Shaping a minibinder against a Bradyrhizobium glyoxalase

The target is a glyoxalase from Bradyrhizobium, possibly a single domain of the protein. The site of interest combines hydrophobic side chains on its strands with neighbouring loops that offer backbone hydrogen bonds, and it has several positive charges.

Target sequence: MSTPARPELIFDHVGLVVRDLKSGLTNVCSLLPIVSATRVYDDQVLGVSVQFLRDAGGVMFELIAPLGDNSPVAKIAVSGKGVINQVAYRVENLAEAAKYFRARGATPTGAAKSAVAFDGAPVQFFLTREFVVIELIESEGASREFVPV

Starting binder, 67 residues: GEEERQKMLKRLRNLMIEAIKAYKKDPNSPEAKKKKAEHFKAWDEYMKKYPDDPNIDLGDPLLGLIV

A model of the two together, with the target as the first chain:
Amino acid sequence: MSTPARPELIFDHVGLVVRDLKSGLTNVCSLLPIVSATRVYDDQVLGVSVQFLRDAGGVMFELIAPLGDNSPVAKIAVSGKGVINQVAYRVENLAEAAKYFRARGATPTGAAKSAVAFDGAPVQFFLTREFVVIELIESEGASREFVPV
Amino acid sequence: GEEERQKMLKRLRNLMIEAIKAYKKDPNSPEAKKKKAEHFKAWDEYMKKYPDDPNIDLGDPLLGLIV
């Protein structure tokens, strides 16, 4: 019996928690060769505001800041510790990719949820045994428009 | 049964939260290592019993809690 093949996973971004998007963007641009950014996406359900950045090498980052006083990232953002929160991959079929991840020992941290930044497409977070968070996104990600910084 | 499954999921959520809190306080502490091991042991037990469950929801306690 062959083991099911890994579904296709396409790297999307690294998520970075920042105190606020304006200062986060300024600080990251002062250190890294950021060439373009999207608009801000406010996600009231997840309690975060996000903005995507692309560097000169094609690597994408997602800045994540608290939205509202009860945001799940408010405590970390104010702490000043800085956090790489997750790595994220796009998939054609979230249910199948999630099944693959569960079978490989990754714990889903919650149910799939609609993400504003991906036009409501479902996303789901997984905790690996190395305590890394991986986000799976059922979207091609094409709706995000980048503007030169 | 369904009651046992829900009990296991509640335990998994609590173990995940405890492991993350201990890890953020001191990732090298004996407490953090112990809590992490307890979580993944409970996860392995769940997967043995319910290997095809697509409806696991631990409430996403990790948003903003992971370093």

All structures and binding effects described here are computed, and none has been measured in a laboratory.

The binder has two helices and a trailing loop. Helix 1 lies against target T107, T109, L127 and F131, while helix 2 covers target R102, G105 to P108, L127 to R129, and F131. The loop runs along target T109 and reaches toward P72 and F125. Each variant is built on, and compared with, the best design so far, called the current lead. All replacements are in the binder.

What happens when helix 2 takes W43A and the loop takes D57N and L58Q?

Prediction: The variant ranks about the same, so the starting design remains the current lead. Alanine gives up nearly all of tryptophan's broad contact with target R102 and G105 to P108. Binder N57 hydrogen-bonds to the backbone of target P108 instead of A111, and binder Q58 and D60 lose their bonds to target T109, while binder P61 meets target K113. The contacts do not explain why so much loss is tolerated.

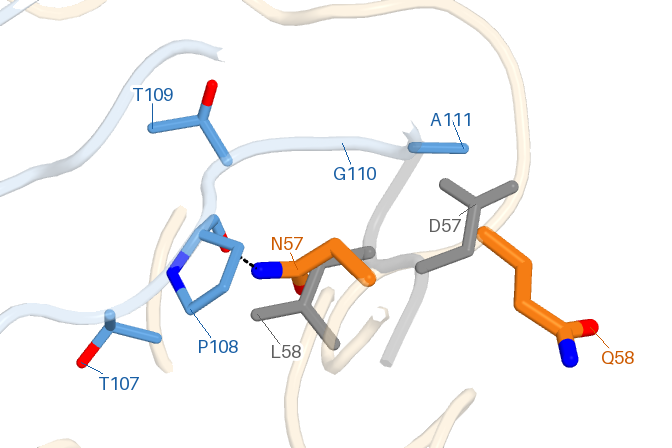
D57N and L58Q beside target T107 to A111, with old side chains in gray, new ones in orange and target residues in blue. Only one of the repeated predictions is pictured each time, with dashes for its possible hydrogen bonds; the text goes by what most predictions agree on, which may be fewer bonds.

What is the effect of L63I, which moves the branch point of a loop side chain?

Prediction: It is predicted to be harmless, but brings no gain and is not kept. Both isomers rest against target P72 and F125, suggesting that either shape fits.

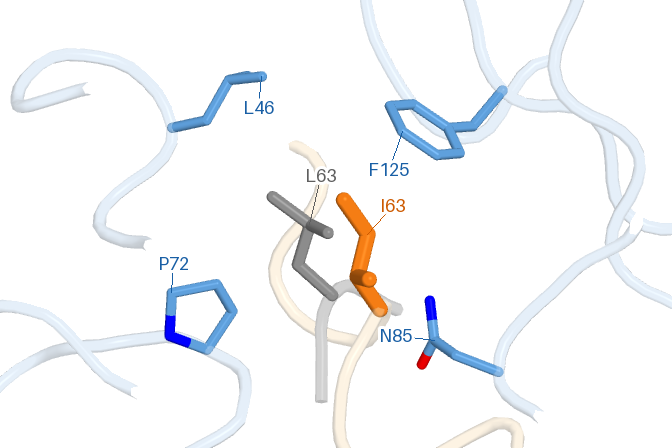
L63I with target L46, P72, N85 and F125.

What about I66A, near the end of the loop?

Prediction: The ranking hardly moves, and binder I66 stays. Isoleucine contacts target V133, whereas alanine only grazes target I76, V83 and N85. That isoleucine contact seems to contribute little.

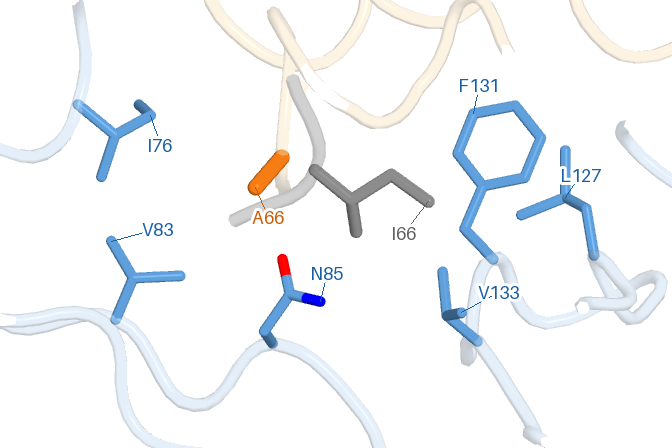
I66A among target residues including I76, V83, N85 and V133.

How does W43F, a change of aromatic ring in helix 2, fare?

Prediction: The variant is predicted to bind better and becomes the current lead. Phenylalanine covers the same target residues, R102 and G105 to P108, without tryptophan's hydrogen bond to the G105 backbone. That bond appears dispensable, and the smaller ring may settle more easily against this stretch while keeping the coverage that alanine lacks.

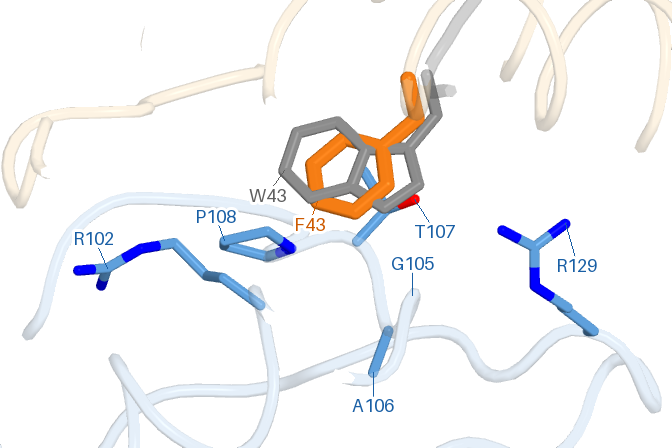
W43F with target R102, G105 to P108, and R129.

What comes of putting a negative charge in the loop with P54E?

Prediction: The modelled interaction is essentially unchanged, and proline stays. Both side chains make only glancing contact with target R102. Glutamate could in principle pair with that arginine, but no salt bridge appears: being near an opposite charge does not guarantee one.

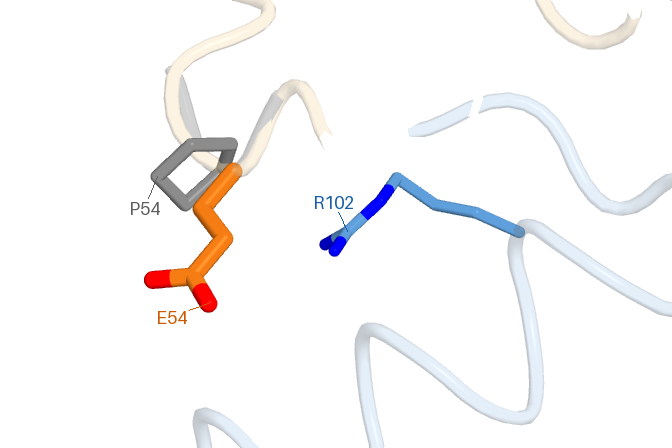
P54E beside target R102.

What does an aromatic ring do in the loop, as L58F?

Prediction: The modelled interaction gets weaker, and leucine is retained. In the current lead, binder L58 only brushes target T107 to G110. Phenylalanine leans on target T109, but binder D57 loses its contact with target G110 and its bond to A111, and binder D60 loses a backbone bond to target T109. The ring may gain its contact by displacing its neighbours.

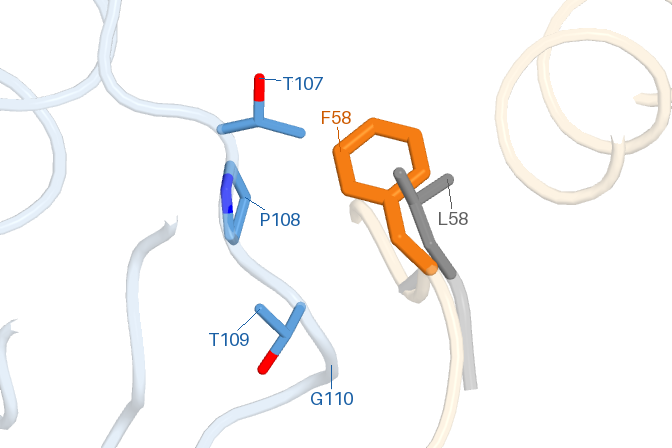
L58F alongside target T107 to G110.

How does the binder respond to F40L in helix 2, with D57A and L58R in the loop?

Prediction: It ranks far worse, and the variant is dropped. In the current lead, binder F40 sits against target L127, T128, R129 and F131, binder D57 bonds to the backbone of target A111, and binder L58 skims the same target loop. The variant has no reliable placement on the target, so its new contacts cannot be read. Shrinking the ring and removing the hydrogen-bonding group could both cost something, but this combination cannot separate the three replacements.

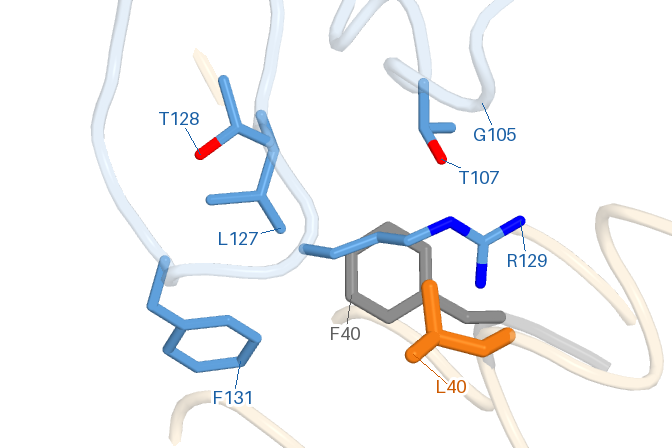
F40L with target G105, T107, L127 to R129 and F131, the variant being laid onto the earlier design's pose.

What follows from N14D in helix 1, together with L62Y and G64P in the loop?

Prediction: The combination is predicted to be helpful, and all three replacements enter the current lead. Where binder L62 rests on target T109, Y62 reaches a hydrophobic patch of target V48, P72, V73 and F125. Binder G64 hardly meets target P72, whereas P64 settles on target T109. Binder P61 gains contacts with target L46 and F125 and a backbone bond to T109, although binder D60 loses bonds to target T109 and G110. Position 14 has no lasting contact in either form. A larger ring on the patch and a loop stiffened by proline are plausible explanations, but neither is tested alone.

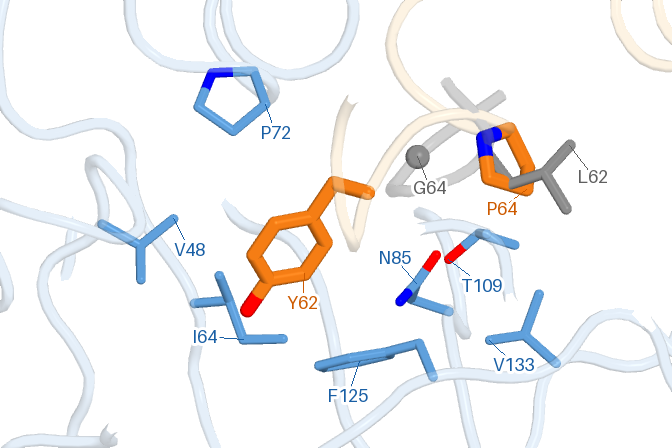
L62Y and G64P among target residues including V48, P72, T109 and F125, with the old binder laid onto the new pose.

What happens when K36I exchanges a charged side chain in helix 2 for a hydrophobic one?

Prediction: The modelled interaction gets stronger, making this variant the current lead. Lysine bonds to the backbone of target R129 and lies against F131, and isoleucine keeps only the F131 contact. Elsewhere, binder I20 gains contact with target F131, and binder L58 and G59 form backbone bonds with target T109. A compact nonpolar side chain may suit the target's ring better than a long, flexible, charged one.

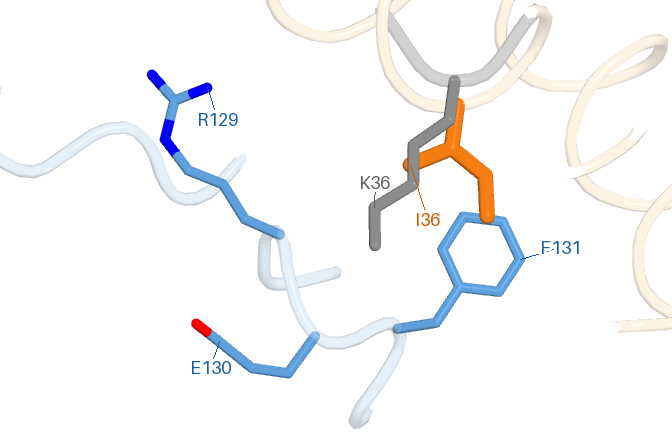
K36I with target R129, E130 and F131.

How do R11K and I20L in helix 1 fare alongside H39Y in helix 2?

Prediction: The variant is predicted to bind far worse and is set aside. Locally, little changes. Binder position 11 has no consistent contact either way, L20 meets target F131 as isoleucine does, and binder Y39 keeps histidine's contact and hydrogen bond with target T107. Farther away, binder P64 gains target V133, but binder F43 loses target A106, and binder L58 and D60 lose backbone bonds to target T109. This suggests a shift in how the binder sits, without showing which replacement causes it.

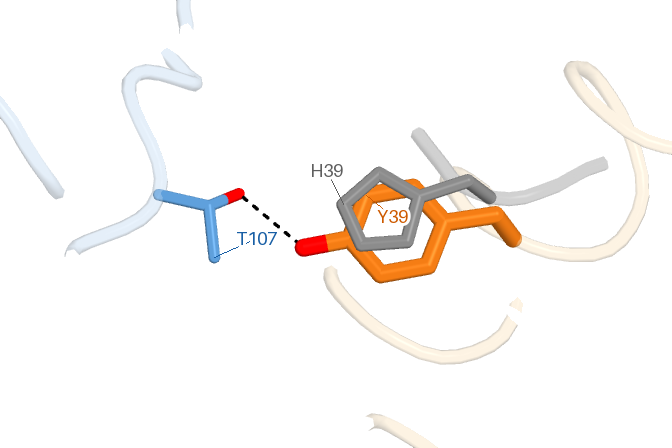
H39Y beside target T107.

What does F40L do by itself?

Prediction: It is predicted to be very harmful, so phenylalanine stays. In the current lead, that ring lies across target L127, T128 and R129. With leucine, no dependable bound arrangement emerges. Leucine is also hydrophobic, so the ring's size and flat face probably matter. This replacement could be enough to account for the earlier result with D57A and L58R.

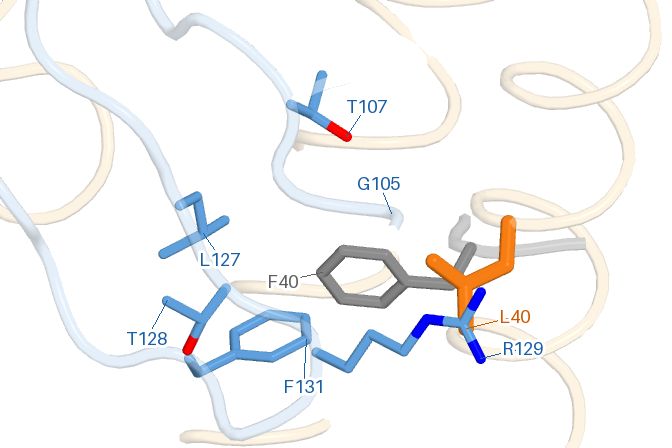
F40L with target G105, T107, L127 to R129, and F131.

And what does H39Y do by itself?

Prediction: The variant ranks far worse, and histidine is retained. Both rings touch and hydrogen-bond to target T107. With tyrosine, however, binder A19 loses target F131, binder F40 loses target T128, and binder F43 loses target A106. The longer side chain may prop the helices away from the surface, so that a preserved hydrogen bond hides a poorer fit.

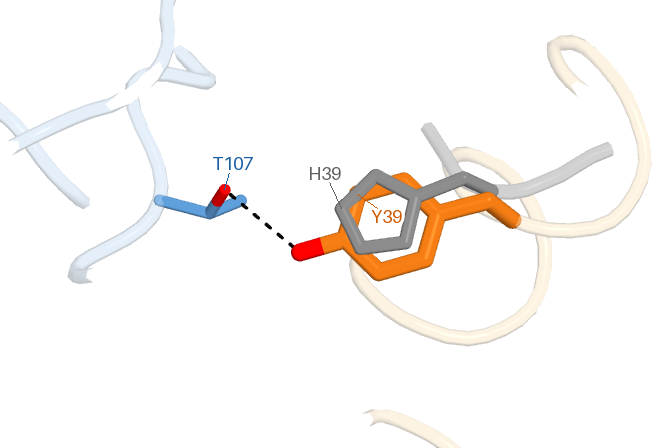
H39Y with target T107.

What is the result of combining I36K, F40L and P54E?

Prediction: The modelled interaction gets much weaker, and the current lead stands. Binder K36 keeps the contact with target F131, recovers its bond to the R129 backbone and adds a salt bridge with E130. Binder L40 reaches only target R129, leaving L127 and T128, while binder E54 merely grazes target A95 and R102. Binder I20 moves from target F131 to L127. The outcome agrees with F40L alone, and the added polar bonds evidently do not make up the loss.

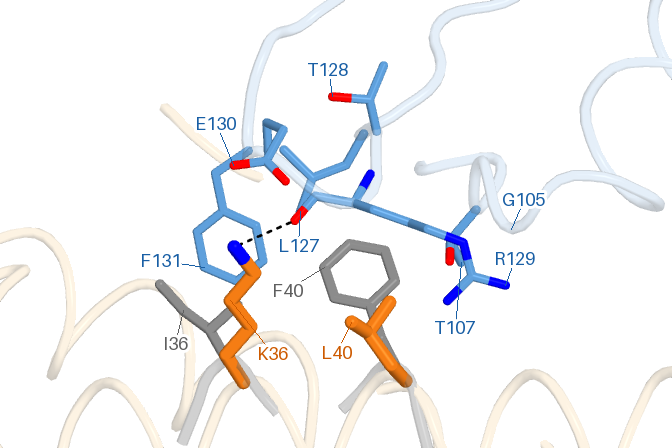
F40L and I36K with target G105, T107 and L127 to F131.

How does a small polar side chain fare in the loop, as L58N?

Prediction: This variant is predicted to bind much worse and is discarded. In the current lead, binder L58 makes a backbone-to-backbone hydrogen bond with target T109, whereas N58 holds no stable contact. Binder D53 loses its backbone bond to target R102 and binder A19 loses target F131, although binder F40 and P64 pick up target T107 and V133, respectively. Asparagine has the same backbone groups as leucine, so the side chain presumably acts through the shape of the loop. L58Q is tolerated within a combination in the starting design, so this sensitivity may depend on the surrounding sequence.

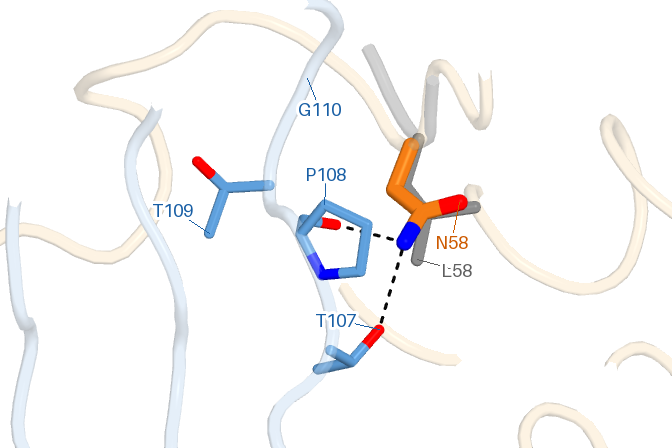
L58N alongside target T107 to G110.

What happens with I20L, I36K and H39Y together?

Prediction: The set ranks far worse and is not carried forward. Binder L20 and K36 still touch target F131, the lysine adds its bond to the backbone of target R129, and binder Y39 still bonds to target T107. Binder M16 loses target T109 and binder D57 loses target G110, while binder P64 gains target V133. H39Y alone produces a large predicted loss, and undoing K36I may add to it.

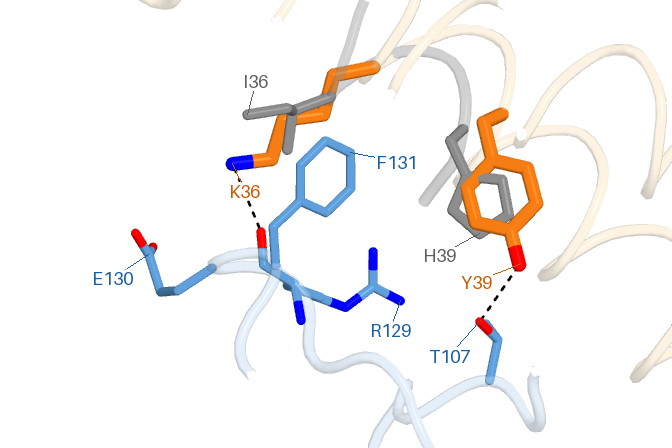
I36K and H39Y with target T107, R129, E130 and F131.

What does I20L do on its own?

Prediction: It is predicted to be harmless, though with no advantage, so isoleucine stays. Either side chain rests on target F131. This makes I20L an unlikely source of the losses in the earlier combinations that contain it.

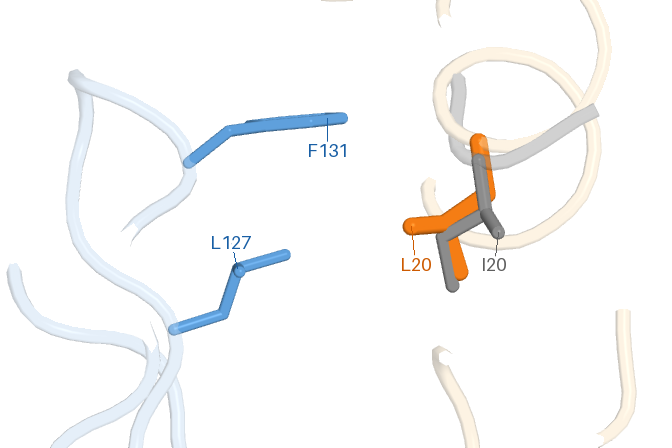
I20L with target L127 and F131.

How does I20L fare when joined by I36R and D44P?

Prediction: Together they are predicted to be strongly harmful, and none is kept. Binder L20 touches target L127 as well as F131, and binder R36 behaves like lysine, meeting target F131 and bonding to the R129 backbone. Binder P44 loses aspartate's salt bridge with target R129. Binder A19, F40 and F43 lose target F131, T128 and A106, respectively, while binder P64 gains target L127 and V133. Proline lacks the backbone NH that a helix uses, so it may distort helix 2 as well as remove the charge pair, but its effect is not separated from that of I36R.

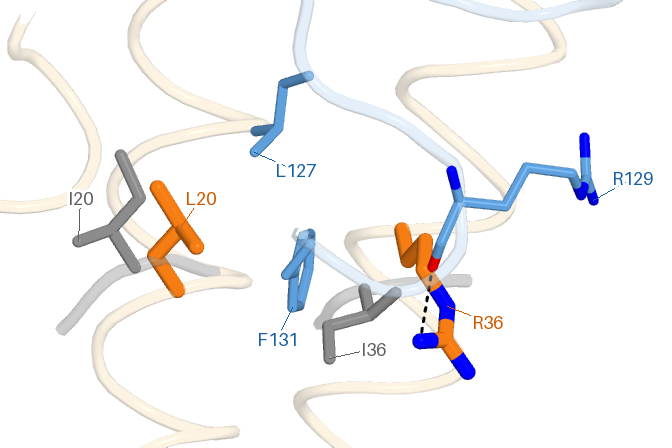
I36R and I20L with target L127, R129 and F131.

What comes of Y23M, which trades a ring in helix 1 for a flexible chain?

Prediction: The variant ranks level with the current lead, which keeps its tyrosine. Methionine maintains the contact with target F131, and binder P64 loses target T109 at no evident cost. Nonpolar surface seems to be enough here, whether aromatic or not.

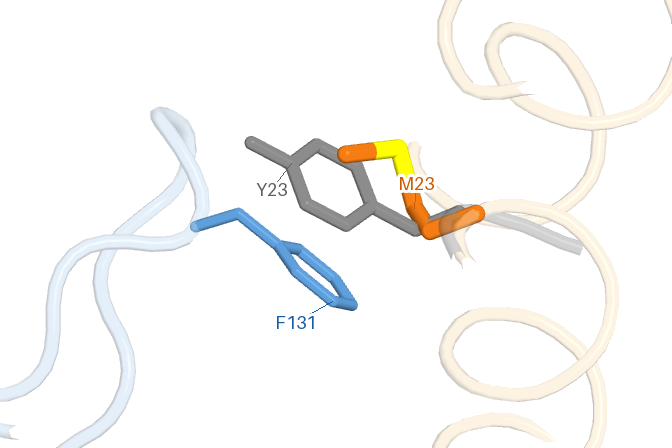
Y23M beside target F131.

What happens when helix 2 takes I36K, F40H and F43R?

Prediction: The modelled interaction gets far weaker, and the variant is rejected. Binder K36 stays on target F131 and pairs with E130. Binder H40 bonds to the backbone of target R129 but gives up L127 and T128. Binder R43 bonds to the backbones of target R102, G105 and A106, yet covers less of that stretch than phenylalanine and brings its positive charge close to target R129. Among other shifts, binder M16, I20 and D53 lose their links to target T109, F131 and R102, respectively. Lost packing and charge repulsion probably outweigh the new polar bonds, though the share of each replacement is unknown.

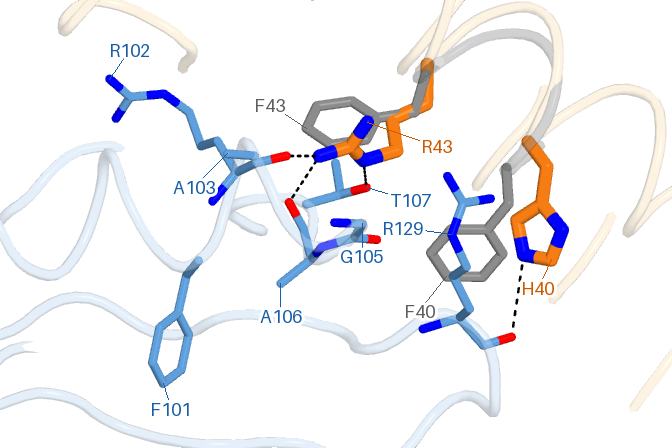
F43R and F40H among target residues including R102, G105, A106, T107 and R129.

The best design overall carries N14D, K36I, W43F, L62Y and G64P. It ranks far better than the starting design, and its interface is predicted with confidence.

Final binder sequence: GEEERQKMLKRLRDLMIEAIKAYKKDPNSPEAKKKIAEHFKAFDEYMKKYPDDPNIDLGDPYLPLIV

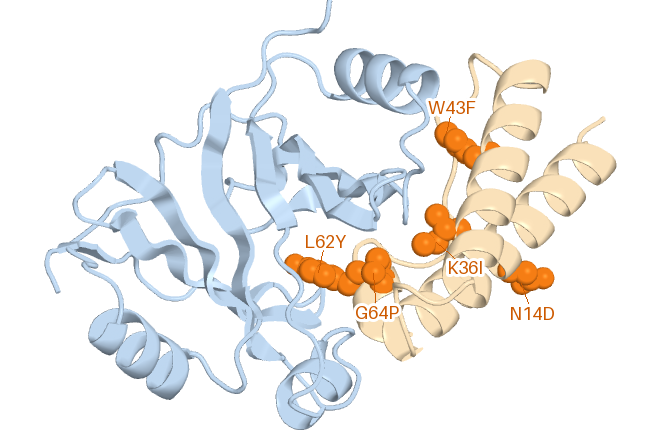
The whole final complex, with the target in pale blue, the binder in pale orange and the side chains that differ from the start as orange spheres.

Against this target, the predictions favor a closely fitted helix 2. That means phenylalanine at binder position 40 over target L127 to R129, histidine at 39 against target T107, phenylalanine at 43 across target R102 and G105 to P108, and isoleucine at 36 on target F131. Binder D44 supplies a salt bridge to target R129, though its value is not tested alone. Helix 1 appears more forgiving, with alternative nonpolar side chains accepted at binder positions 20 and 23.

In the loop, the predictions favor a backbone that hydrogen-bonds along target T109, with leucine kept at binder position 58. Tyrosine at 62, on the hydrophobic patch around target F125, and proline at 64 are favored as part of a combination. The predictions argue against leucine at binder position 40, tyrosine at 39, and phenylalanine or asparagine at 58. From combinations only, they also caution against proline in helix 2 and against trading its phenylalanines for polar or positive side chains, even when those add hydrogen bonds.